The target was translation initiation factor IF-1: MAKEELLEFPGTVSELLPNATFRVKLENDHEIIAHTAGKMRKNRIRVLAGDKVLVEMTPYDLTKGRITYRFK

The starting binder was an antibody Fv: VH: QVQLVQSGAEVKKPGSSVKVSCKASGYTFSYYVMSWVRQAPGQGLEYLGYIRPILDITNYNEKFKGRVTITADKSTSTAYMELSSLRSEDTAVYYCARWPQNYYASSEEIVWGQGTMVTVSS VL: DVVMTQSPLSLPVTLGQPASISCRSSQSLEIYDGINVLNWFQQRPGQSPRRLIYKASNRASGVPDRFSGSGSGTDFTLKISRVEAEDVGVYYCMQNLHWPYTFGQGTKLEIK

This is the structural model for those sequences.
């Protein structure tokens, strides 16, 4: 199976959700549910509402993503 | 191999519109950002805007004050850029370019079309 | 808009000699973890642009090692260690951190 490159989108965290998940709005107000990447949890990087982030998604599920970076 | 082929040169009168096409092949069209950049004769590069086809997300340089519209047809792997209310200063070569996605760290190649000359003259 | 200012705008160079191009941005291009969102492009006469450098200092695939980039924050430099005839063209710095994305004015490199 050929691996497609994962898709990256900038977004803004709109809401903190239960079970360490986050609602994120993308550029056109498309919303996804995301969790932080393992490297962010390992480095104890906290994500708050209003934070600008990068989200990694697969083309096979455009409703879910993984937060890989927090801008500041 | 990744290839972007643009429509041919156009000569337009002020006040009219132009629509340039960019046919993509050799990659999964909907996964990549398609950008539009122009270059007036003897001048530098100017970024017009982009589309993310997978979610139909667009973003436009406000300098063009709503005159630019960027669209994509996923079924034909073709992006379009339309510029309306043409002025003589819109005379330029217009390029499409497949950019890496949100691309702070991507080593991935940027692929450019051959360019489309649009000449606006009375 | 972030203004990108290049110097010099015209750069005549003797074959085999080094060349250096400066780029200054009106806002910092540095993000979290010290990454700088600054690209260098080359446009040879009659051709589409080609990316040489991304992240201020990383060579794109297939770019000769005589090209190097450096700098951070607002000040960046492209260096060519030994100019060859094929290096003739216009060089642009470009930022893609702050919307709208912007290019420098270009530096025309010529062989004298």
């Amino acid at each position: 199976m050929a691996k497609e490159e994962l898709l990256e989108f900038p977004g803004t965290v709109s809401e903190l959700l239960p079970n360490a998940t986050f609602r994120v709005k993308l550029e056109n107000d498309h919303e996804i549910i995301a969790h932080t990447a393992g490297k962010m949890r390992k480095n104890r990087i906290r994500v708050l509402a209003g934070d600008k982030v990068l989200v990694e998604m697969t083309p096979y599920d455009l409703t879910k993503g993984r937060i890989t970076y927090r801008f500041k | 191999q990744v290839q972007l082929v643009q429509s041919g040169a156009e000569v337009k009168k002020p006040g009219s519109s132009v629509k340039v096409s960019c046919k993509a092949s050799g990659y999964t069209f909907s996964y990549y950002v398609m950008s539009w950049v122009r270059q007036a004769p003897g001048q530098g590069l100017e970024y017009l805007g982009y589309i993310r086809p997978i979610l139909d997300i667009t973003n436009y340089n406000e300098k063009f004050k709503g005159r630019v519209t960027i669209t994509a047809d996923k079924s034909t792997s073709t992006a379009y850029m339309e510029l309306s209310s043409l002025r003589s200063e819109d005379t330029a070569v217009y390029y499409c370019a497949r950019w890496p996605q949100n691309y702070y760290a991507s080593s991935e190649e940027i692929v450019w079309g051959q360019g489309t000359m649009v000449t606006v003259s009375s | 808009d972030v203004v990108m200012t290049q110097s010099p705008l015209s750069l005549p160079v003797t074959l085999g000699q080094p060349a250096s191009i400066s780029c200054r941005s009106s806002q910092s291009l540095e993000i979290y973890d010290g990454i700088n969102v600054l690209n260098w492009f080359q446009q040879r006469p009659g051709q589409s642009p080609r990316r040489l450098i991304y992240k201020a200092s990383n060579r794109a695939s297939g770019v000769p090692d005589r090209f190097s980039g450096s700098g951070s924050g607002t000040d960046f430099t492209l260096k060519i260690s030994r100019v060859e005839a094929e290096d003739v063209g216009v060089y642009y710095c470009m930022q893609n951190l702050h919307w709208p994305y912007t290019f420098g004015q270009g530096t025309k490199l010529e062989i004298k």

The site centred on the target's strands, with hydrophobic Leu7, Phe9, Leu26, Leu54 and Tyr69 alongside acidic Glu8 and Glu56. Loops added Glu4, Glu5, Glu27, Pro59, Tyr60, Leu62 and Phe71, and a helical stretch supplied Lys39 and Met40. Here target residues have no prefix, while antibody residues carry H: or L: for the heavy or light chain, numbered sequentially along each.

At the start, CDR-H2 gathered H:Ile54, H:Leu55 and H:Ile57 around Phe9, while H:Tyr50 and H:Arg52 made polar contacts with Glu27. Each variant was compared with the best design so far, called the parent sequence. All structures and binding outcomes came from computational prediction, and none was measured.

H:Tyr31Met/H:Tyr104Met made no real difference to predicted complex formation, and the parent sequence stayed. H:Met31 lay against Leu7 and Pro59, as the tyrosine had. H:Met104 kept Leu54, lost Phe71 and hydrogen-bonded to Glu8 through its backbone. Flexible, nonpolar methionine seemed an adequate stand-in for both rings in this pose.

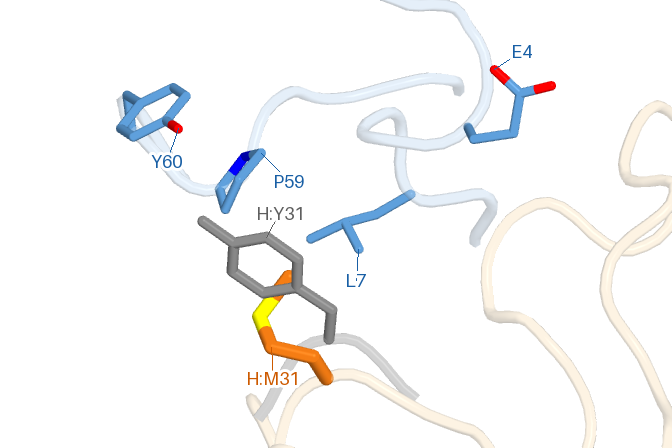
H:Tyr31Met, with the old side chain in gray, the new one in orange, and target residues Glu4, Leu7, Pro59 and Tyr60 in blue. Each close-up shows one of several predicted models, with close polar atoms joined by dashes; the description keeps to bonds found in a majority of the models.

For H:Arg52Thr/H:Leu55Tyr, computed binding was much weaker. H:Arg52 had touched Phe9, hydrogen-bonded to the Glu8 backbone and formed a salt bridge with Glu27, while H:Leu55 had nestled among Phe9, His30 and Leu62. Tyrosine may have been too bulky there, but the variant could not be placed reliably on the target, leaving the cause open.

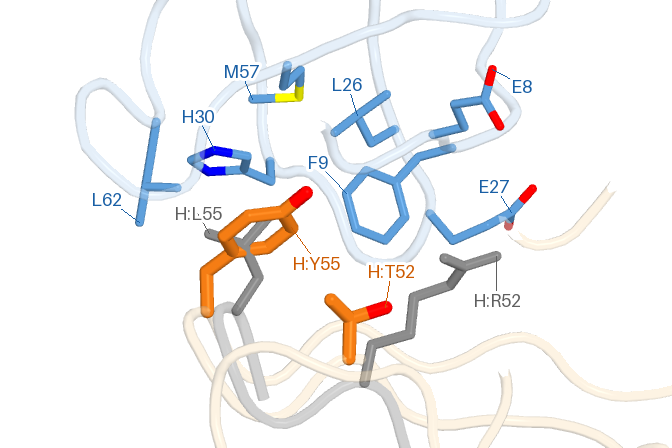
H:Arg52Thr/H:Leu55Tyr with target residues Glu8, Phe9, Glu27, His30 and Leu62.

With H:Leu55Ile/H:Gln101Val, predicted binding weakened relative to the parent sequence. The original residues had touched the Phe9 patch and Leu7, respectively, and no dependable structure emerged for their replacements. Both new side chains branch close to the backbone, which might have made them awkward to fit.

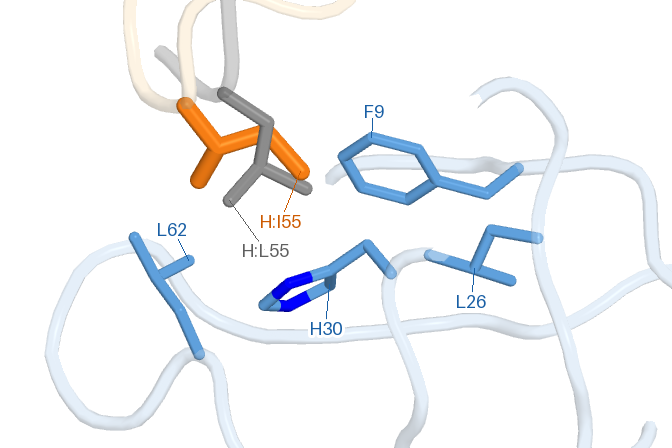
H:Leu55Ile with target residues Phe9, Leu26, His30 and Leu62.

The predicted consequence of H:Tyr31Leu/H:Ile57Asn was a loss of binding. H:Tyr31 had rested on Leu7 and Pro59, and H:Ile57 on Phe9 and Glu27. The new arrangement was too uncertain to read, although polar asparagine would plausibly be a poorer partner than isoleucine for the Phe9 ring.

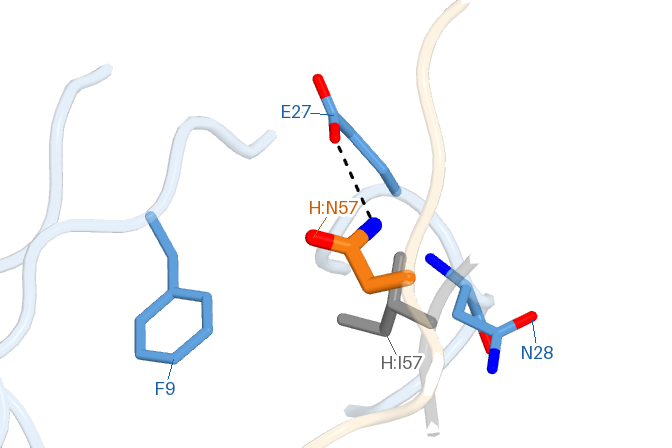
H:Ile57Asn with target residues Phe9, Glu27 and Asn28.

H:Ile54Phe/H:Asn102Leu/H:Tyr104Arg was computed to bind more weakly. H:Ile54 had fitted among Leu7, Phe9, Pro59 and Leu62, H:Asn102 had grazed Glu8, and H:Tyr104 had covered Leu54 and Phe71. Crowding by the larger phenylalanine was one possibility, but without a trustworthy pose the three substitutions could not be disentangled.

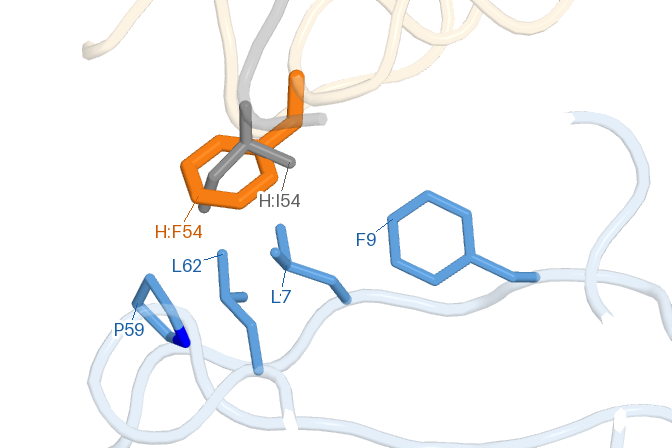
H:Ile54Phe with target residues Leu7, Phe9, Pro59 and Leu62.

For H:Tyr31Pro/H:Tyr104Val, predicted binding was essentially unchanged from the parent sequence. H:Pro31 only brushed Leu7, and H:Val104 met Glu8 in place of Leu54 and Phe71. New backbone hydrogen bonds, from H:Asn102 to Leu6 and from H:Ser107 to Glu4, may have offset the lost packing. Neither substitution was kept.

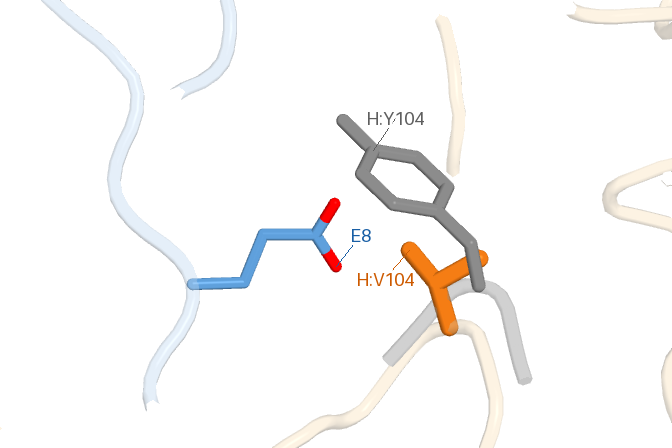
H:Tyr104Val beside target Glu8, with the old binder laid onto the new pose.

H:Tyr50Ile/H:Arg52Lys had little consequence for modelled complex formation, so the starting design remained the parent sequence. H:Ile50 lost the tyrosine's hydrogen bond to Glu27. H:Lys52 still reached Phe9 and the Glu8 backbone but gave up the Glu27 salt bridge. Those polar links were apparently worth little, as is common where water competes for them.

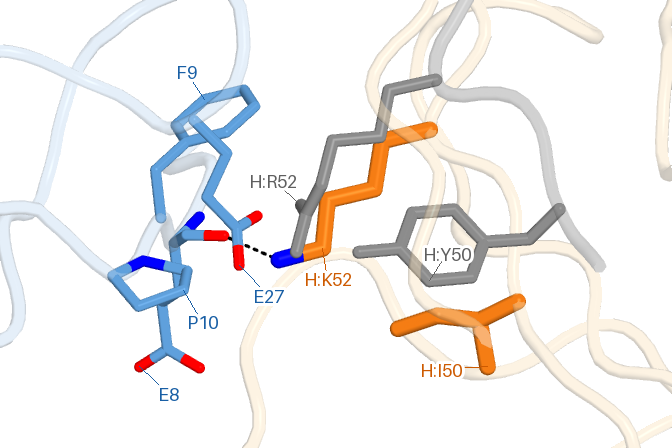
H:Tyr50Ile/H:Arg52Lys with target residues Glu8, Phe9, Pro10 and Glu27.

Computed binding for H:Arg52Ala/H:Asn102Ala was tighter, and this variant became the parent sequence. H:Ala52 kept only the Phe9 contact, while H:Ala102 settled against Glu8, which asparagine had scarcely reached. The pose shifted: H:Tyr31 traded Leu7 for Glu5 and Tyr60, and H:Ile57 gained Leu26. Smaller side chains may have let the surfaces seat better, though neither alanine was tested alone.

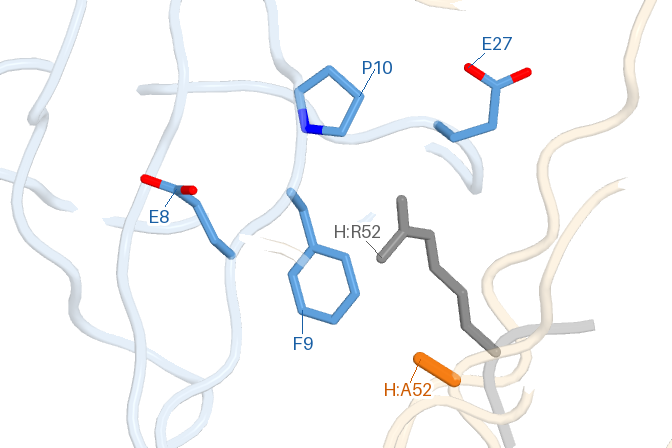
H:Arg52Ala with target residues Glu8, Phe9, Pro10 and Glu27.

With H:Glu108Gln/L:His98Tyr, predicted binding improved on the parent sequence, and both substitutions were carried forward. H:Glu108 had lacked a stable partner, whereas glutamine lay against Glu4 and hydrogen-bonded to its backbone. Removing a negative charge probably suited this acidic stretch. L:Tyr98 also turned a glancing contact with Phe71 into packing between aromatic residues, so either change could have contributed.

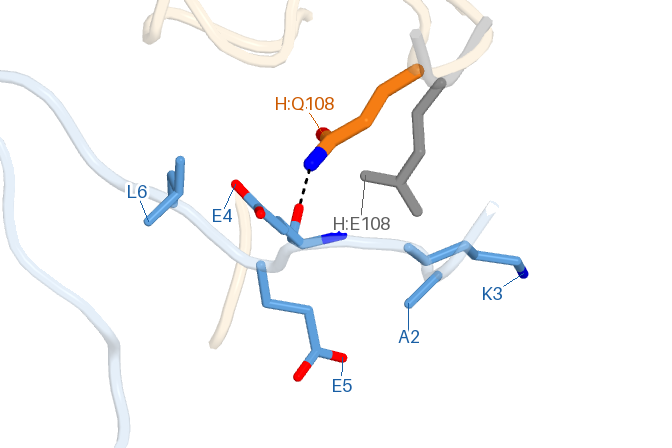
H:Glu108Gln with target residues Ala2 through Leu6.

The predicted consequence of H:Ala105Asn/L:Ile31Leu was a large loss of binding. Where alanine had skimmed Glu4 and Leu6, H:Asn105 pressed against Leu6 and hydrogen-bonded to its backbone. L:Leu31 preserved the contact with Tyr69, and L:Asp33 switched its salt bridge from Lys42 to Lys39. These contacts did not explain so steep a drop.

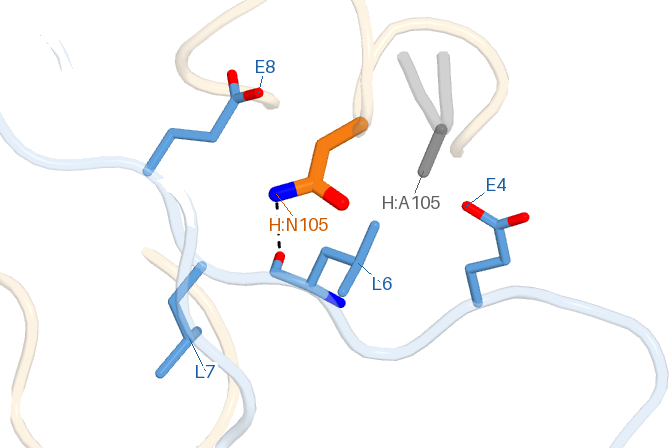
H:Ala105Asn with target residues Glu4, Leu6, Leu7 and Glu8.

H:Gln101Tyr/H:Ala105Asn was computed to bind far more weakly. H:Tyr101 spread across Leu6, Leu7 and Glu8, where glutamine had only grazed Glu8. H:Asn105 hardly reached Lys3, and H:Tyr32 lost Glu5. Asparagine at H:105 had now appeared in two large losses, suggesting that this loop position needed a small residue.

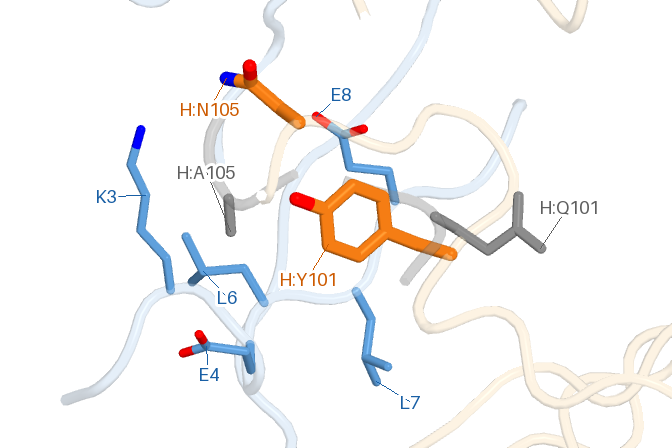
H:Gln101Tyr/H:Ala105Asn with target residues Lys3, Glu4, Leu6, Leu7 and Glu8.

For H:Gln101Tyr/L:Trp99Glu, predicted binding fell below that of the parent sequence. H:Tyr101 again added packing, this time with Leu6, Leu7 and Phe9. L:Trp99 had made no lasting contact, and its replacement put a negative charge near Glu27. Either the bulky ring or repulsion could have been responsible, and the extra contacts evidently did not compensate.

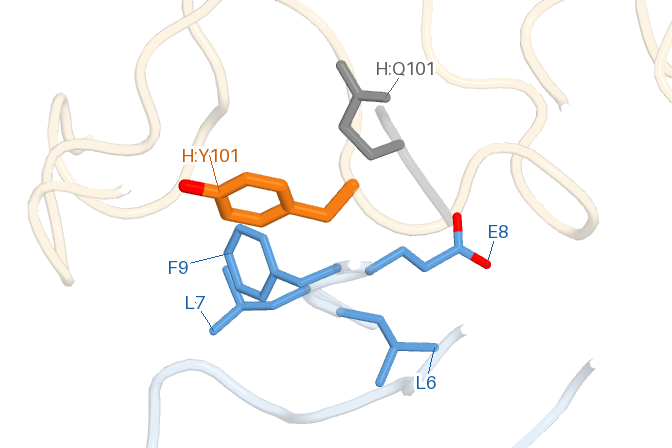
H:Gln101Tyr with target residues Leu6 through Phe9.

H:Trp99Ile/H:Tyr104Arg/L:Trp99Glu brought a predicted gain in complex formation and became the parent sequence. H:Tyr104 had by then been resting on Lys39 and Thr68. Arginine kept Thr68, formed a salt bridge with Glu56 and hydrogen-bonded to Glu8 through its backbone, despite the nearby positive charges of Lys39 and Arg66. L:Glu99 met Pro10 while still close to Glu27, and H:Ile99, like the tryptophan before it, had no stable partner.

The salt bridge was an attractive explanation, but no variant isolated it. Both H:Tyr104Arg and L:Trp99Glu had appeared in losing variants, so the accompanying substitutions or the pose probably mattered.

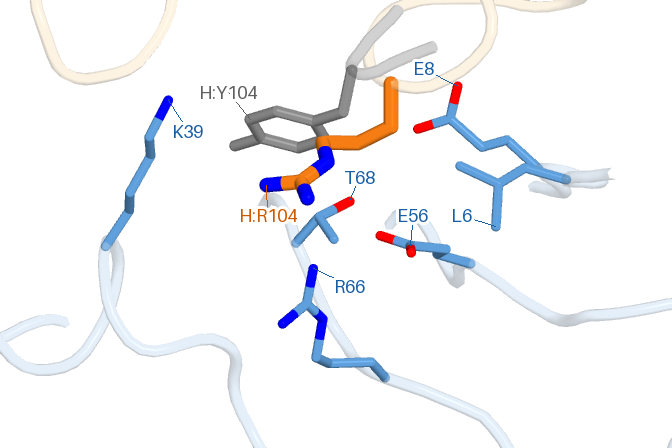
H:Tyr104Arg with target residues Glu8, Lys39, Glu56, Arg66 and Thr68.

Computed binding for H:Tyr103Phe/L:Tyr32Gly was weaker. H:Phe103 retained Leu54 and the backbone hydrogen bond to Glu8 but lost Thr68. L:Tyr32 had lain against Met40, Ile45 and Tyr69 and hydrogen-bonded to the Arg70 backbone, and glycine kept none of this. Uncovering that hydrophobic patch seemed the likelier cost, although the salt bridge between H:Arg104 and Glu56 also disappeared.

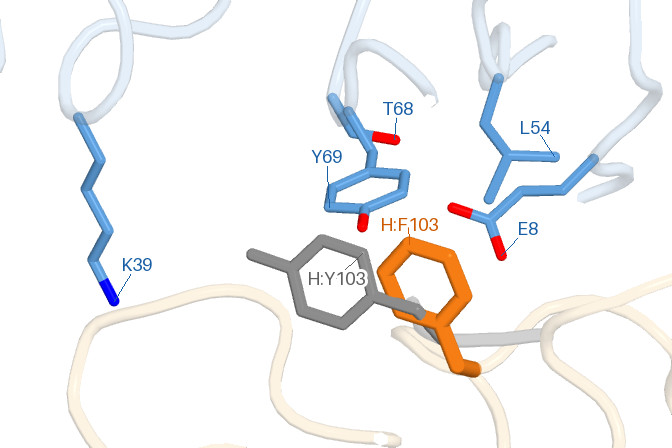
H:Tyr103Phe with target residues Glu8, Lys39, Leu54, Thr68 and Tyr69.

With H:Tyr31Ala/H:Ala105Lys/H:Gln108Val, predicted binding weakened sharply relative to the parent sequence. H:Tyr31 had covered Glu5, Pro59 and Tyr60, whereas alanine made only faint contacts. H:Lys105 lost the backbone hydrogen bond to Glu8, and H:Val108 could not reproduce glutamine's bond to the Leu6 backbone. H:Tyr103 also left Leu54 and Thr68, suggesting a wider disturbance of CDR-H3.

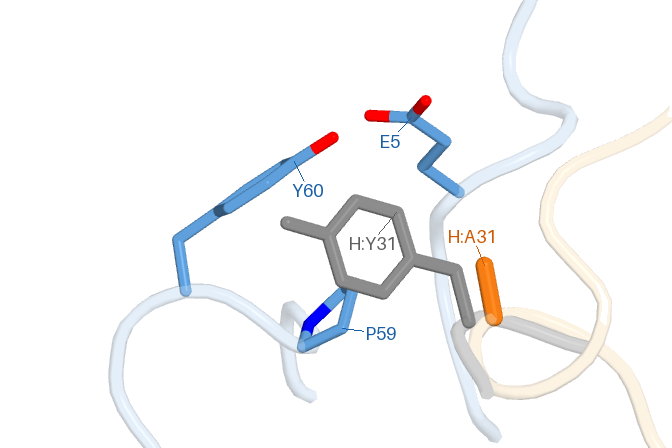
H:Tyr31Ala with target residues Glu5, Pro59 and Tyr60.

For H:Ile57Arg/L:Tyr32Met, the modelled consequence was a large loss of binding. H:Arg57 kept Phe9 and gained Pro10 and a salt bridge with Glu27, but surrendered Leu26 and Asn28. L:Met32 lay against Lys39 and Thr68, away from the tyrosine's partners. The new charge pair apparently could not repay the packing lost on both chains.

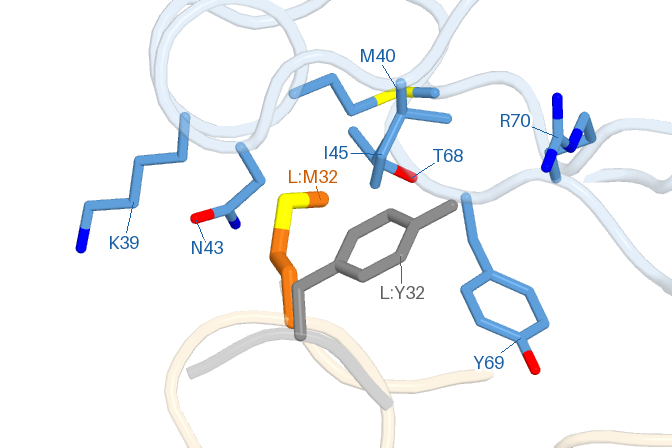
L:Tyr32Met with target residues Lys39, Met40, Ile45, Thr68, Tyr69 and Arg70.

H:Tyr31Lys/L:Ile31Leu was computed to bind less tightly. H:Lys31 stayed against Pro59 and Tyr60, adding a hydrogen bond to Tyr60 and a salt bridge with Glu5, while L:Leu31 still touched Tyr69. The cost may have lain elsewhere, since H:Tyr32 lost Glu5, H:Leu55 lost Met57 and H:Ala102 lost Leu54.

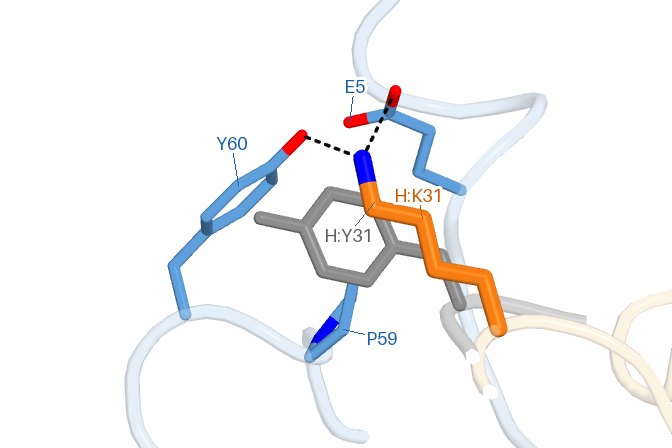
H:Tyr31Lys with target residues Glu5, Pro59 and Tyr60.

For H:Tyr31Ser/H:Thr58Ile/L:Tyr32Arg, the prediction was weaker binding than the parent sequence. H:Ser31 held only Pro59, and H:Ile58 grazed Glu27 just as threonine had. L:Arg32 reached Lys39, Met40 and Ile45 but lost Tyr69 and the bond to the Arg70 backbone. Neither tyrosine replacement seemed to match the coverage of a broad, flat ring.

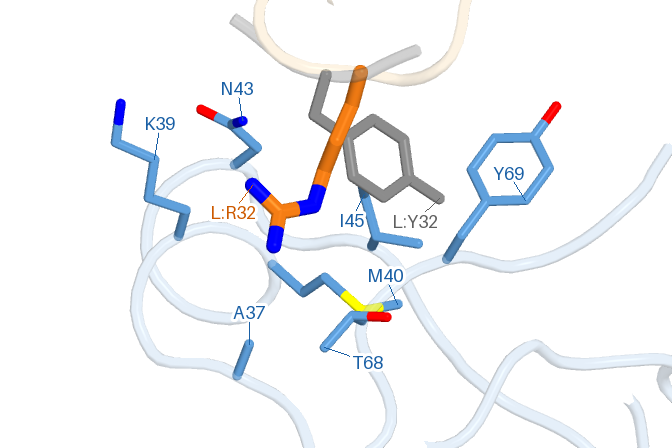
L:Tyr32Arg with target residues Lys39, Met40, Asn43, Ile45 and Tyr69.

The best design overall carried H:Arg52Ala/H:Trp99Ile/H:Asn102Ala/H:Tyr104Arg/H:Glu108Gln/L:His98Tyr/L:Trp99Glu. It was predicted to bind far better than the starting antibody, through an interface modelled with confidence.

Its sequence was: VH: QVQLVQSGAEVKKPGSSVKVSCKASGYTFSYYVMSWVRQAPGQGLEYLGYIAPILDITNYNEKFKGRVTITADKSTSTAYMELSSLRSEDTAVYYCARIPQAYRASSQEIVWGQGTMVTVSS VL: DVVMTQSPLSLPVTLGQPASISCRSSQSLEIYDGINVLNWFQQRPGQSPRRLIYKASNRASGVPDRFSGSGSGTDFTLKISRVEAEDVGVYYCMQNLYEPYTFGQGTKLEIK

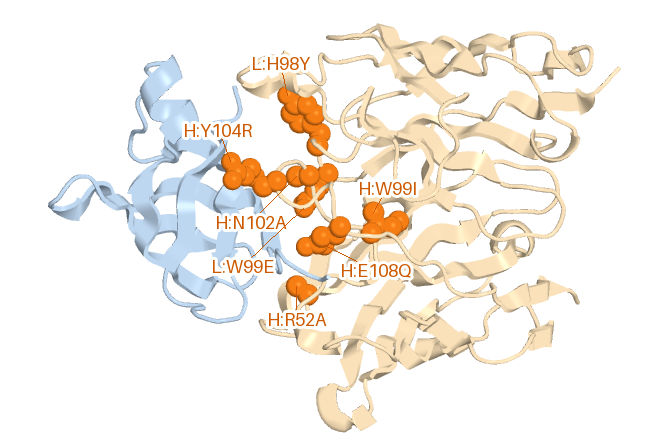
The final complex, with the target in pale blue, the binder in pale orange and the side chains that differ from the start as orange spheres.

Taken together, the predictions favored a binder that covered the target's hydrophobic patches and followed its strand at Glu8. Because substitutions always came in groups, the preferences at individual positions remained inferences. In CDR-H2 they pointed to a small H:Ala52 against Phe9, with aliphatic H:Ile54, H:Leu55 and H:Ile57 covering Phe9, Leu26, Met57, Pro59 and Leu62. Tyrosine at H:31 looked replaceable at first, but once it covered Glu5, Pro59 and Tyr60, every variant that removed it fared worse.

In CDR-H3, the favored design used H:Gln101 and the backbone of H:103 to H:105 to hydrogen-bond with Glu8. It had alanines at H:102 and H:105, tyrosine at H:103 over Leu54 and Thr68, arginine at H:104 for Glu56, and neutral glutamine at H:108 near the acidic N-terminus. On the light chain, the predictions favored tyrosines at L:32, against Met40, Ile45 and Tyr69, and at L:98, against Phe71.

They argued against aromatic bulk at H:54, H:55 or H:101, larger residues at H:105, polar residues at H:57 and leucine at L:31. They also gave no reason to pursue salt bridges with Glu27 or Glu5 at the expense of existing packing.